Antibody Fv mutations against a bacterial DUF2442 domain-containing protein

This site on a bacterial DUF2442 domain-containing protein mixes nonpolar side chains with acidic groups and exposed backbone. A binder has to cover the greasy parts while giving a partner to any polar group it takes out of water. All structures and outcomes here are computed, reflecting how a model rates the interface, and none is measured.

Target: MIPKVIEIKPLEGYRLWLRFHDGTSGTVDLSAELWGPMFEPLKDKNLFAQATIDPELETVTWPNGADLAPEFLYQQTVQS

Starting Fv: VH: EVQLVESGGGLVQPGGSLRLSCAASGFTSSVHLMHWVRQAPGKGLEWVASILFNYGIKYYADSVKGRFTISADTSKNTAYLQMNSLRAEDTAVYYCARQSYDIEELRIKRKLYWGQGTLVTVSS VL: DIQMTQSPSSLSASVGDRVTITCRASQSIRRGVAWYQQKPGKAPKLLIYSTSKLESGVPSRFSGSRSGTDFTLTISSLQPEDFATYYCQQRGRGSPELTFGQGTKVEIK

This is the structural model for those sequences.
């Protein structure tokens, strides 16, 4: 019962629009999550905007190898 | 065709310094991780350091922190490893390896391309 | 940190044998592994990526699989050119660290 991210659109303000395989979609604000060695660098807006879906993990990843738990993203999406 | 060429290896005494270079060509992606990986004689592969090109974000193994500095010259597609305070335990073949970020299909390719390596010998 | 414990450290086999090499991850993670072949004096050569996907130009006698935290490289019928050292590799958590198994040397019997 692990959510799968199937579509992503990076937005301004450290936000992502996501769609999951069950049809759920919404916007997640990640501005409070950009801390620690892997996520602090994502405060660079051009790097943040390069978020994409890792087809093996079926979740969001960035070019430095950062990724987020799909369960976290799903929870944030349904709460928005 | 893609190519990674390491240079700068050689013989150096303990406490000395060397600077390694890794020149990349044939890659189409502008954003990628470049790694240094070393292999001591008769031993396995050990990650040393990484840099994210274009952003200058750097990561180091604990065994080299404070002694080694990774850097890049984006205009030359070249990564560097400045090695200071060298020890006998640093004797190894040093490979550069590139993890491509291919955005042509909006996907990350998690494959490594390897250079042929350059030998560093730290000996009295 | 994720550690990869590779076994066996070495094995002897004959041409035509089925060879199996295992890497065990220290924690359950969703990331796949890559498998590399390395011959003396040469850089590692990619065989398998994403646990089971065959790299272009690699013979189909090589295959990869996963069961829980155990990752397996199989050579279905060993050939003379397959005598080499094999490494599994996974990316670490908290950094882009490359985590390698200790290696398995496959020797001719």
């Amino acid at each position: 019962m692990i959510p799968k991210v199937i579509e992503i659109k990076p937005l301004e303000g450290y936000r992502l629009w996501l769609r999951f395989h069950d049809g759920t979609s919404g916007t997640v604000d990640l501005s409070a999550e950009l801390w620690g060695p892997m996520f602090e660098p994502l405060k660079d807006k051009n790097l943040f905007a390069q978020a994409t879906i890792d087809p093996e993990l079926e979740t969001v990843t960035w070019p430095n190898g950062a990724d987020l738990a799909p369960e976290f993203l799903y929870q944030q999406t349904v709460q928005s | 065709e893609v190519q990674l060429v390491e240079s700068g290896g050689g013989l150096v005494q303990p406490g000395g310094s060397l600077r390694l270079s890794c020149a990349a060509s044939g890659f189409t992606s502008s954003v990628h991780l470049m790694h240094w990986v070393r292999q001591a004689p008769g031993k396995g592969l050990e990650w040393v350091a990484s840099i994210l090109f274009n952003y200058g974000i750097k990561y180091y193994a604990d065994s080299v922190k404070g002694r080694f500095t990774i850097s890049a010259d984006t205009s030359k597609n070249t990564a560097y490893l400045q090695m200071n305070s060298l020890r006998a335990e640093d004797t190894a073949v040093y490979y550069c390896a590139r993890q491509s970020y291919d955005i042509e299909e909006l996907r990350i390719k998690r494959k490594l391309y390897w250079g042929q390596g350059t030998l560093v010998t730290v000996s009295s | 940190d994720i550690q990869m414990t590779q076994s066996p450290s070495s094995l002897s086999a004959s041409v035509g044998d089925r060879v199996t090499i295992t890497c065990r991850a220290s924690q359950s993670i969703r990331r796949g592994v890559a498998w590399y072949q390395q011959k003396p004096g040469k850089a590692p050569k990619l065989l398998i990526y994403s646990t089971s996907k065959l790299e272009s130009g690699v013979p189909s006698r090589f295959s990869g699989s996963r069961s829980g935290t155990d990752f397996t490289l199989t050579i279905s019928s060993l050939q003379p050119e397959d005598f080499a050292t094999y490494y599994c590799q996974q990316r670490g958590r908290g950094s882009p660290e490359l985590t390698f198994g200790q290696g398995t040397k496959v020797e001719i019997k």

Residues are numbered sequentially along each chain. At the start, VH CDR-H2 lies against target M38, P41, L47, P63 and N64, CDR-H3 reaches target T52 and T61, and VL CDR-L1 meets target E56, L57 and D67.

1. VH Y59V + VL S50M scores below the starting design, which is retained. VH Y59 in CDR-H2 rests against target M38 and hydrogen-bonds to N64, while VL S50 only grazes target E56. Valine cannot supply that bond, a plausible cost, but the variant has no reliable pose to confirm it.

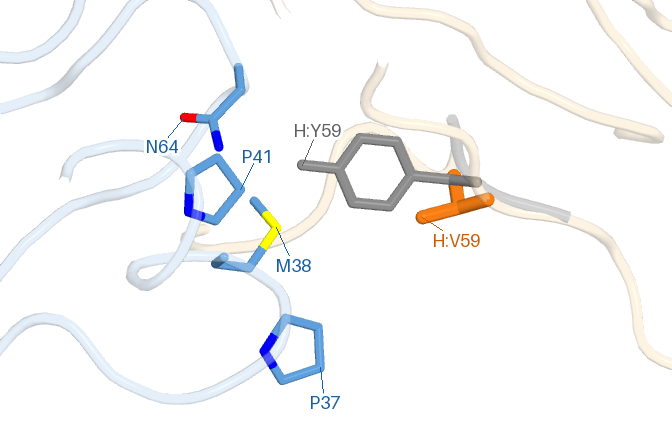
VH Y59V overlaid on the earlier pose, with the old side chain gray, the new one orange, and target P37, M38, P41 and N64 blue. Each close-up shows one of several predicted models, with close polar atoms joined by dashes; a bond that most other predictions lack is treated as absent in the text.

2. VH L33I + VH Y55I is a poorer predicted binder than the start and is dropped. VH L33 touches target N64, and VH Y55 covers target D44 and L47 while hydrogen-bonding to Q50. The new contacts are uncertain. Either the altered branching at 33 or the lost phenol at 55 could be responsible.

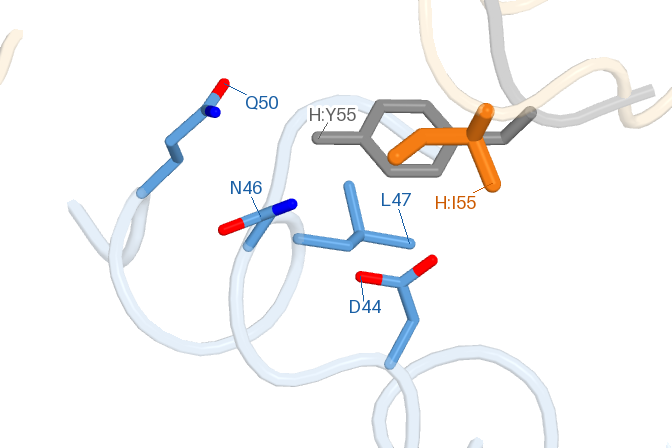
VH Y55I beside target D44, N46, L47 and Q50.

3. VH Y101L + VL G32E is expected to hurt, so the start stands. VH Y101 contacts target T52 and P63 and bonds to the Q50 backbone; the VL G32 backbone bonds to target E56. The variant cannot be placed confidently, but leucine lacks the hydroxyl, and glutamate may repel target E56.

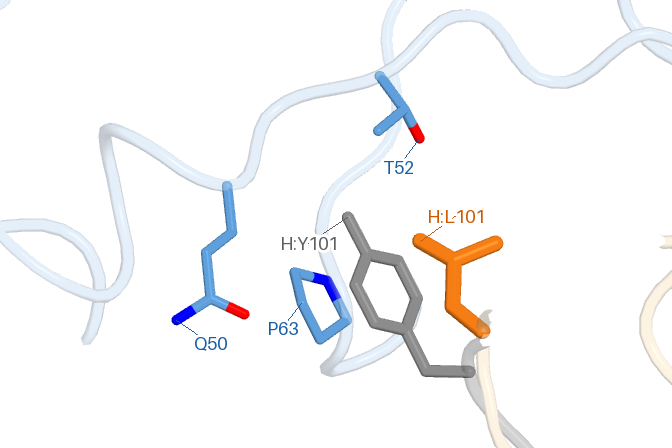
VH Y101L with target Q50, T52 and P63.

4. VH L106Q + VL R91N scores far above the start and becomes the best design so far. In CDR-H3, leucine only brushes target T52. Glutamine contacts target I8 and hydrogen-bonds to its backbone, while its own main chain bonds to target T52 and the I53 backbone. Neighbouring VH R107 and I108 gain bonds to the backbone of target I6 and I53, respectively. VL 91 loses its contact with target G65. The amide plausibly helps seat the loop along the target's strands, though the two mutations are not separated.

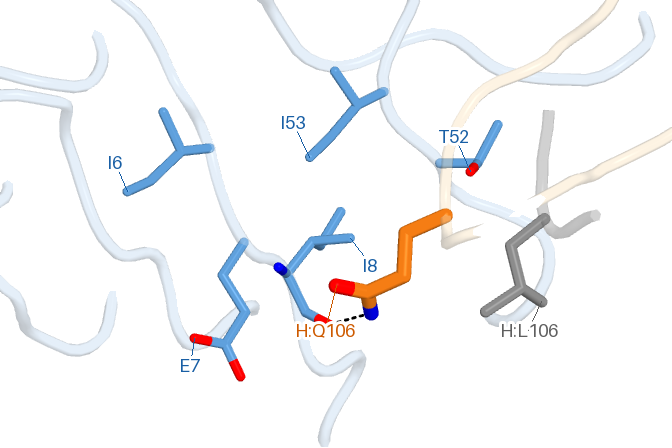
VH L106Q among target I6, E7, I8, T52 and I53.

5. VL T51E + VL N91R is a better predicted binder than design 4, and both mutations are carried forward. VL 51 gives up a hydrogen bond to target E56, the restored arginine only skims target G65, and VH I103 leaves target T52. These contacts do not explain the gain.

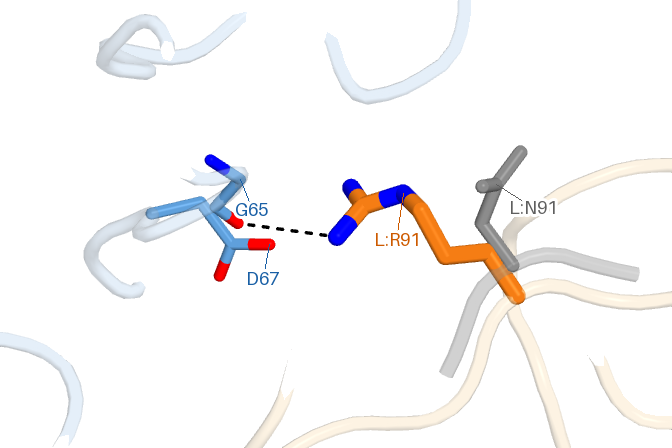
VL N91R near target G65 and D67.

6. VH L52W + VH Y101F scores far below design 5 and is discarded. VH L52 nestles against target L47, P63 and N64, and VH Y101 also meets P63. With no dependable pose, crowding by tryptophan and loss of the tyrosine hydroxyl both remain possible causes.

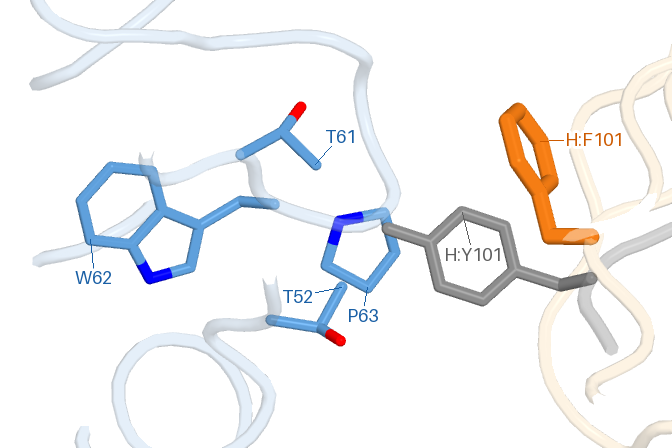
VH Y101F overlaid on the earlier pose, with target T52, T61, W62 and P63.

7. VH L52F + VH I108V is expected to hurt greatly, leaving design 5 in place. Both positions keep their target partners, and VH Y101 and R110 gain bonds to the target backbone. However, VH Y55 loses its hydrogen bond to target Q50, and VH Y59 loses those to target P37 and N64. The larger ring may displace these CDR-H2 neighbours.

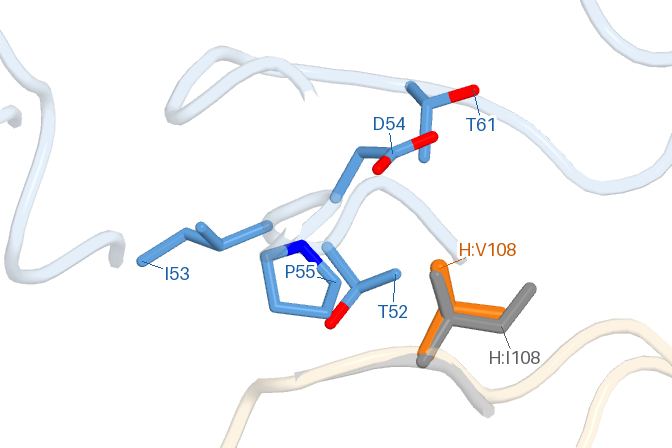
VH I108V beside target T52, I53, D54, P55 and T61.

8. With VH Y55L + VL R93F, the design scores far below design 5 and is set aside. Leucine cannot reproduce the tyrosine's bond to target Q50 and offers less surface to D44 and L47. VL R93 has no persistent target contact to lose. The variant's pose is unresolved, so blame cannot be assigned.

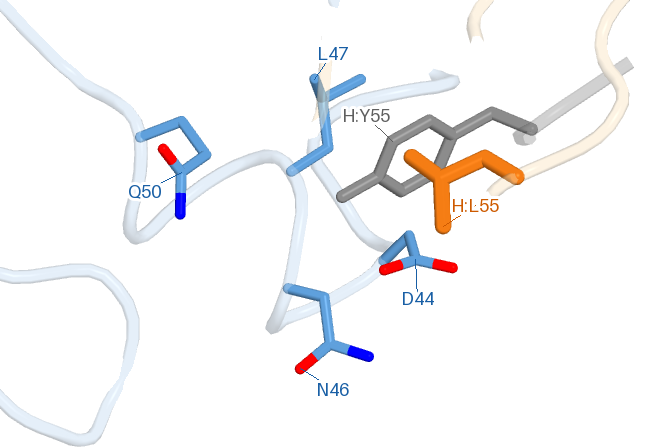
VH Y55L with target D44, N46, L47 and Q50.

9. VH Y59H is a much poorer predicted binder than design 5 and is not kept. Tyrosine lies against target M38 and hydrogen-bonds to N64 and the P37 backbone. Histidine is also aromatic and polar but may be too short to span these partners; no trustworthy pose emerges.

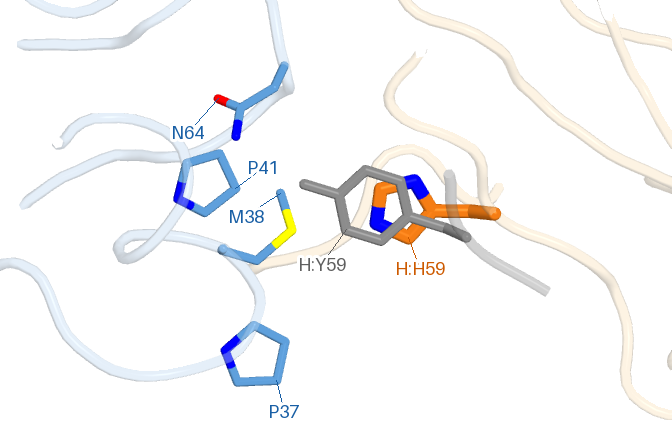
VH Y59H near target P37, M38, P41 and N64.

10. VH R107Y scores far below design 5, so arginine stays. Tyrosine preserves the contacts with target I53 and P55 but loses the bond to the I6 backbone. The VH Q106 backbone bond to target T52 and the VH I108 contact with target D54 also disappear. Arginine's long, flexible hydrogen-bond donor seems to help align the loop.

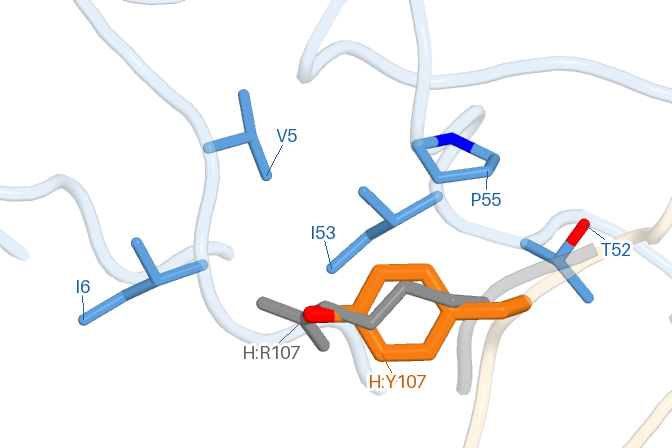
VH R107Y among target V5, I6, T52, I53 and P55.

11. VH L52F + VL R31D is expected to hurt badly relative to design 5 and is rejected. VL R31 touches target L57 and forms a salt bridge with D67, which aspartate would probably repel. Phenylalanine again adds bulk near target L47 and P63. Neither explanation can be checked without a reliable pose.

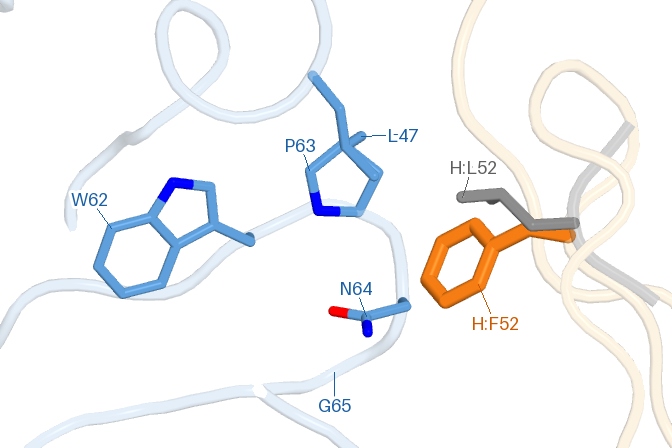
VH L52F overlaid on the earlier pose, with target L47, W62, P63, N64 and G65.

12. VL P96I scores far below design 5 and is dropped. This CDR-L3 proline lightly touches target M38 and N64. Isoleucine settles against M38, while the VH Q106 backbone loses its bond to target T52. The local contacts do not explain so large a penalty; proline's rigidity may matter.

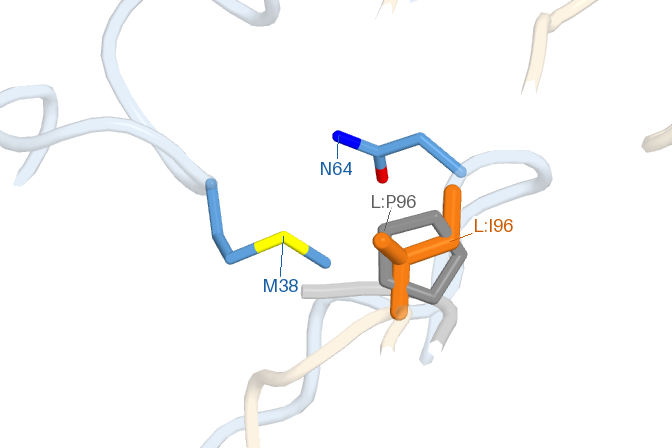
VL P96I beside target M38 and N64.

13. VH I108V alone scores above design 5 and becomes the best design so far. Valine keeps the contact with target T52 and the main-chain bond with I53, but releases D54. VH I103 regains target T52, and VH Y101 and R110 bond to the backbone of target T61 and W62, respectively. A smaller side chain may let CDR-H3 settle more closely. This result also points to VH L52F as the liability in design 7.

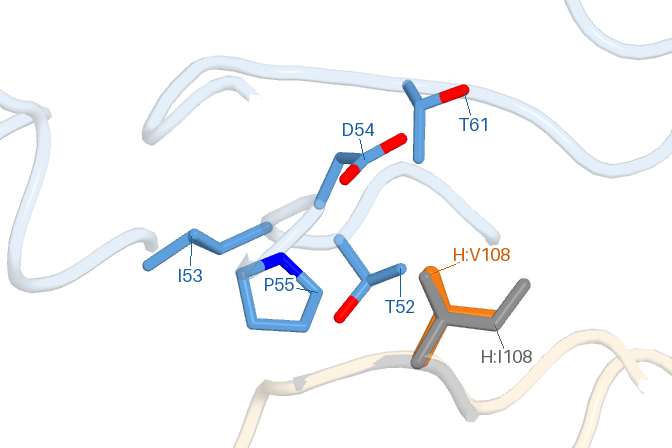
VH I108V with target T52, I53, D54, P55 and T61.

14. VH Y59A is a far poorer predicted binder than design 13 and is discarded. The model cannot place it confidently. A methyl group presumably replaces neither the ring against target M38 nor the hydrogen bonds to P37 and N64.

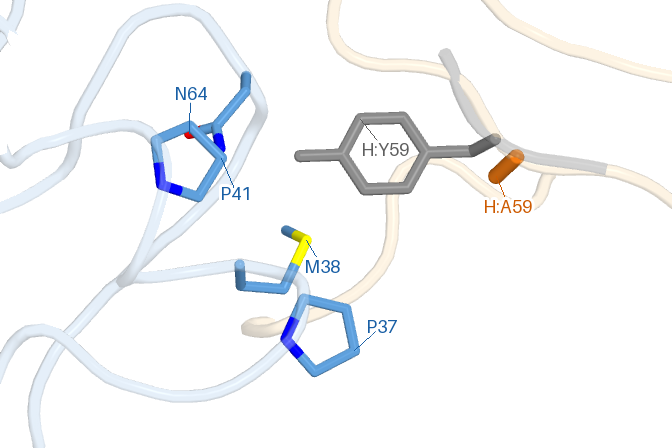
VH Y59A overlaid on the earlier pose, with target P37, M38, P41 and N64.

15. VH L33Y is expected to hurt severely, and design 13 stands. The CDR-H1 leucine sits against target N64, where a tyrosine ring may not fit. The new contacts are too uncertain to tell.

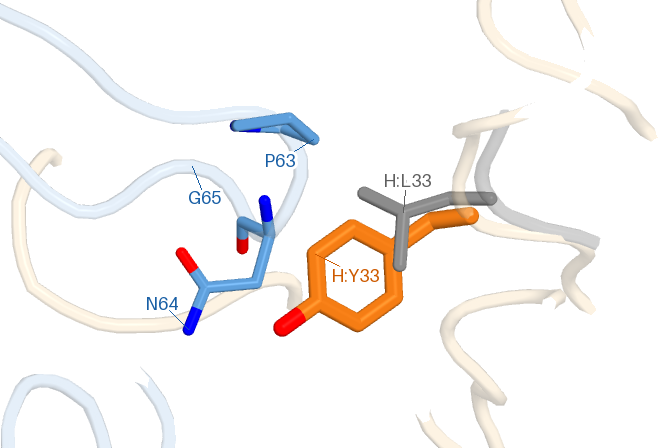
VH L33Y overlaid on the earlier pose, with target P63, N64 and G65.

16. VH Q106V + VH R110V scores far below design 13 and is not kept. VH V106 touches target I53 and retains the main-chain bond there, but loses I8 and T52. VH V110 loses arginine's bonds to target T61 and the W62 backbone, and VH Y59 and Y101 shed some contacts too. Removing polar side chains probably leaves target backbone unpartnered, although each mutation's share is unknown.

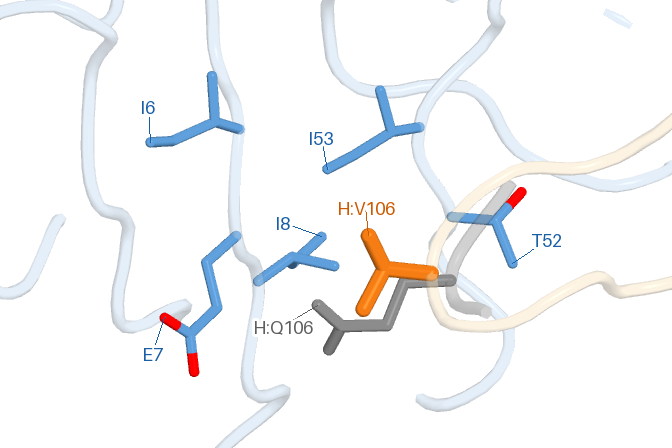
VH Q106V among target I6, E7, I8, T52 and I53.

17. VH L52Y gives a much poorer predicted binder than design 13, so leucine remains. No reliable pose is found. Every design with an aromatic residue here scores poorly, suggesting limited room beside target L47, P63 and N64.

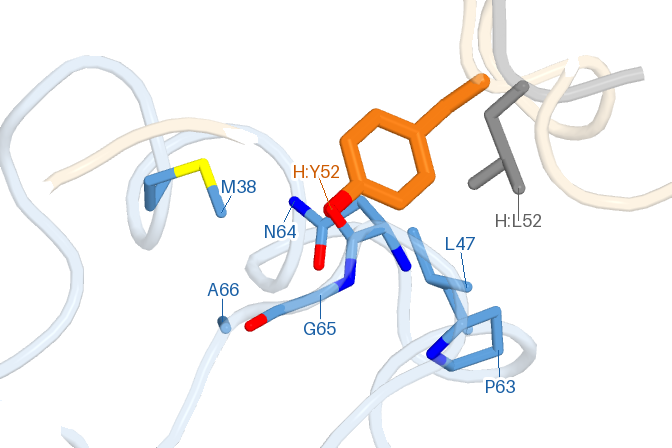
VH L52Y overlaid on the earlier pose, with target M38, L47, P63 and N64.

18. VH I57V scores about level with design 13, which is retained. Both side chains contact target P41, so isoleucine's extra carbon appears to add little at this CDR-H2 position.

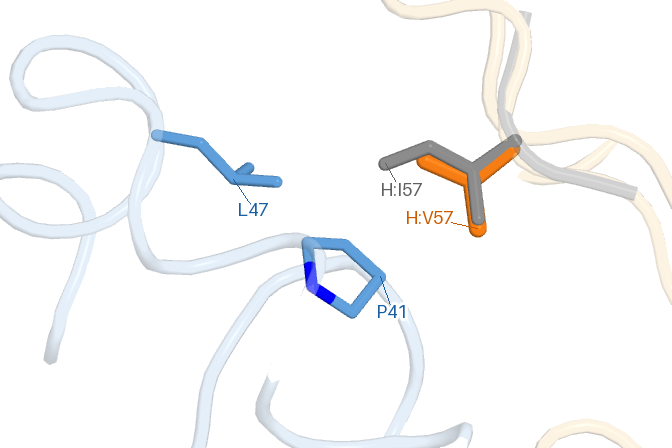
VH I57V near target P41 and L47.

Design 13 is the best overall, differing from the start by VH L106Q + VH I108V + VL T51E. It is a far better predicted binder than the starting Fv, and its interface is modelled with confidence.

Final Fv: VH: EVQLVESGGGLVQPGGSLRLSCAASGFTSSVHLMHWVRQAPGKGLEWVASILFNYGIKYYADSVKGRFTISADTSKNTAYLQMNSLRAEDTAVYYCARQSYDIEEQRVKRKLYWGQGTLVTVSS VL: DIQMTQSPSSLSASVGDRVTITCRASQSIRRGVAWYQQKPGKAPKLLIYSESKLESGVPSRFSGSRSGTDFTLTISSLQPEDFATYYCQQRGRGSPELTFGQGTKVEIK

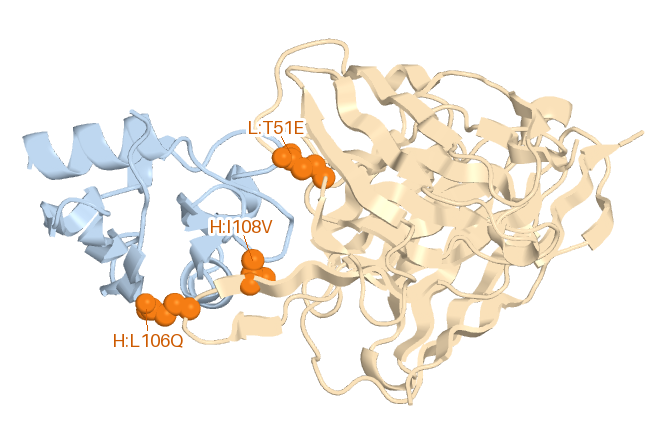
The final complex, with the target pale blue, the binder pale orange and side chains that differ from the start as orange spheres.

For this target, the predictions favor a CDR-H3 that pairs its main chain with target I53 and offers hydrogen bonds to exposed backbone. VH Q106 serves target I8, VH R107 serves I6, and VH Y101 and R110 serve Q50, T61 and W62. A compact valine at VH 108 is preferred to isoleucine beside target T52.

Around target P63 and N64, they favor leucines at VH 33 and 52, with a tyrosine at VH 59 reaching target P37, M38 and N64. Tyrosine at VH 55 covers target D44 and L47, though its replacements appear only in paired mutations. VH 57 accepts isoleucine or valine. In the final model, VL R30 and R31 pair with acidic target E58 and D54, the VL G32 backbone bonds to target E56, and VL P96 meets target M38.

The predictions argue against aromatic bulk at VH 33 or 52, shorter side chains at VH 59, tyrosine at VH 107 and isoleucine at VL 96. Less certainly, because the evidence comes from pairs, they also disfavor acidic residues in VL CDR-L1 and nonpolar replacements for the hydrogen-bonding side chains at VH 101, 106 and 110.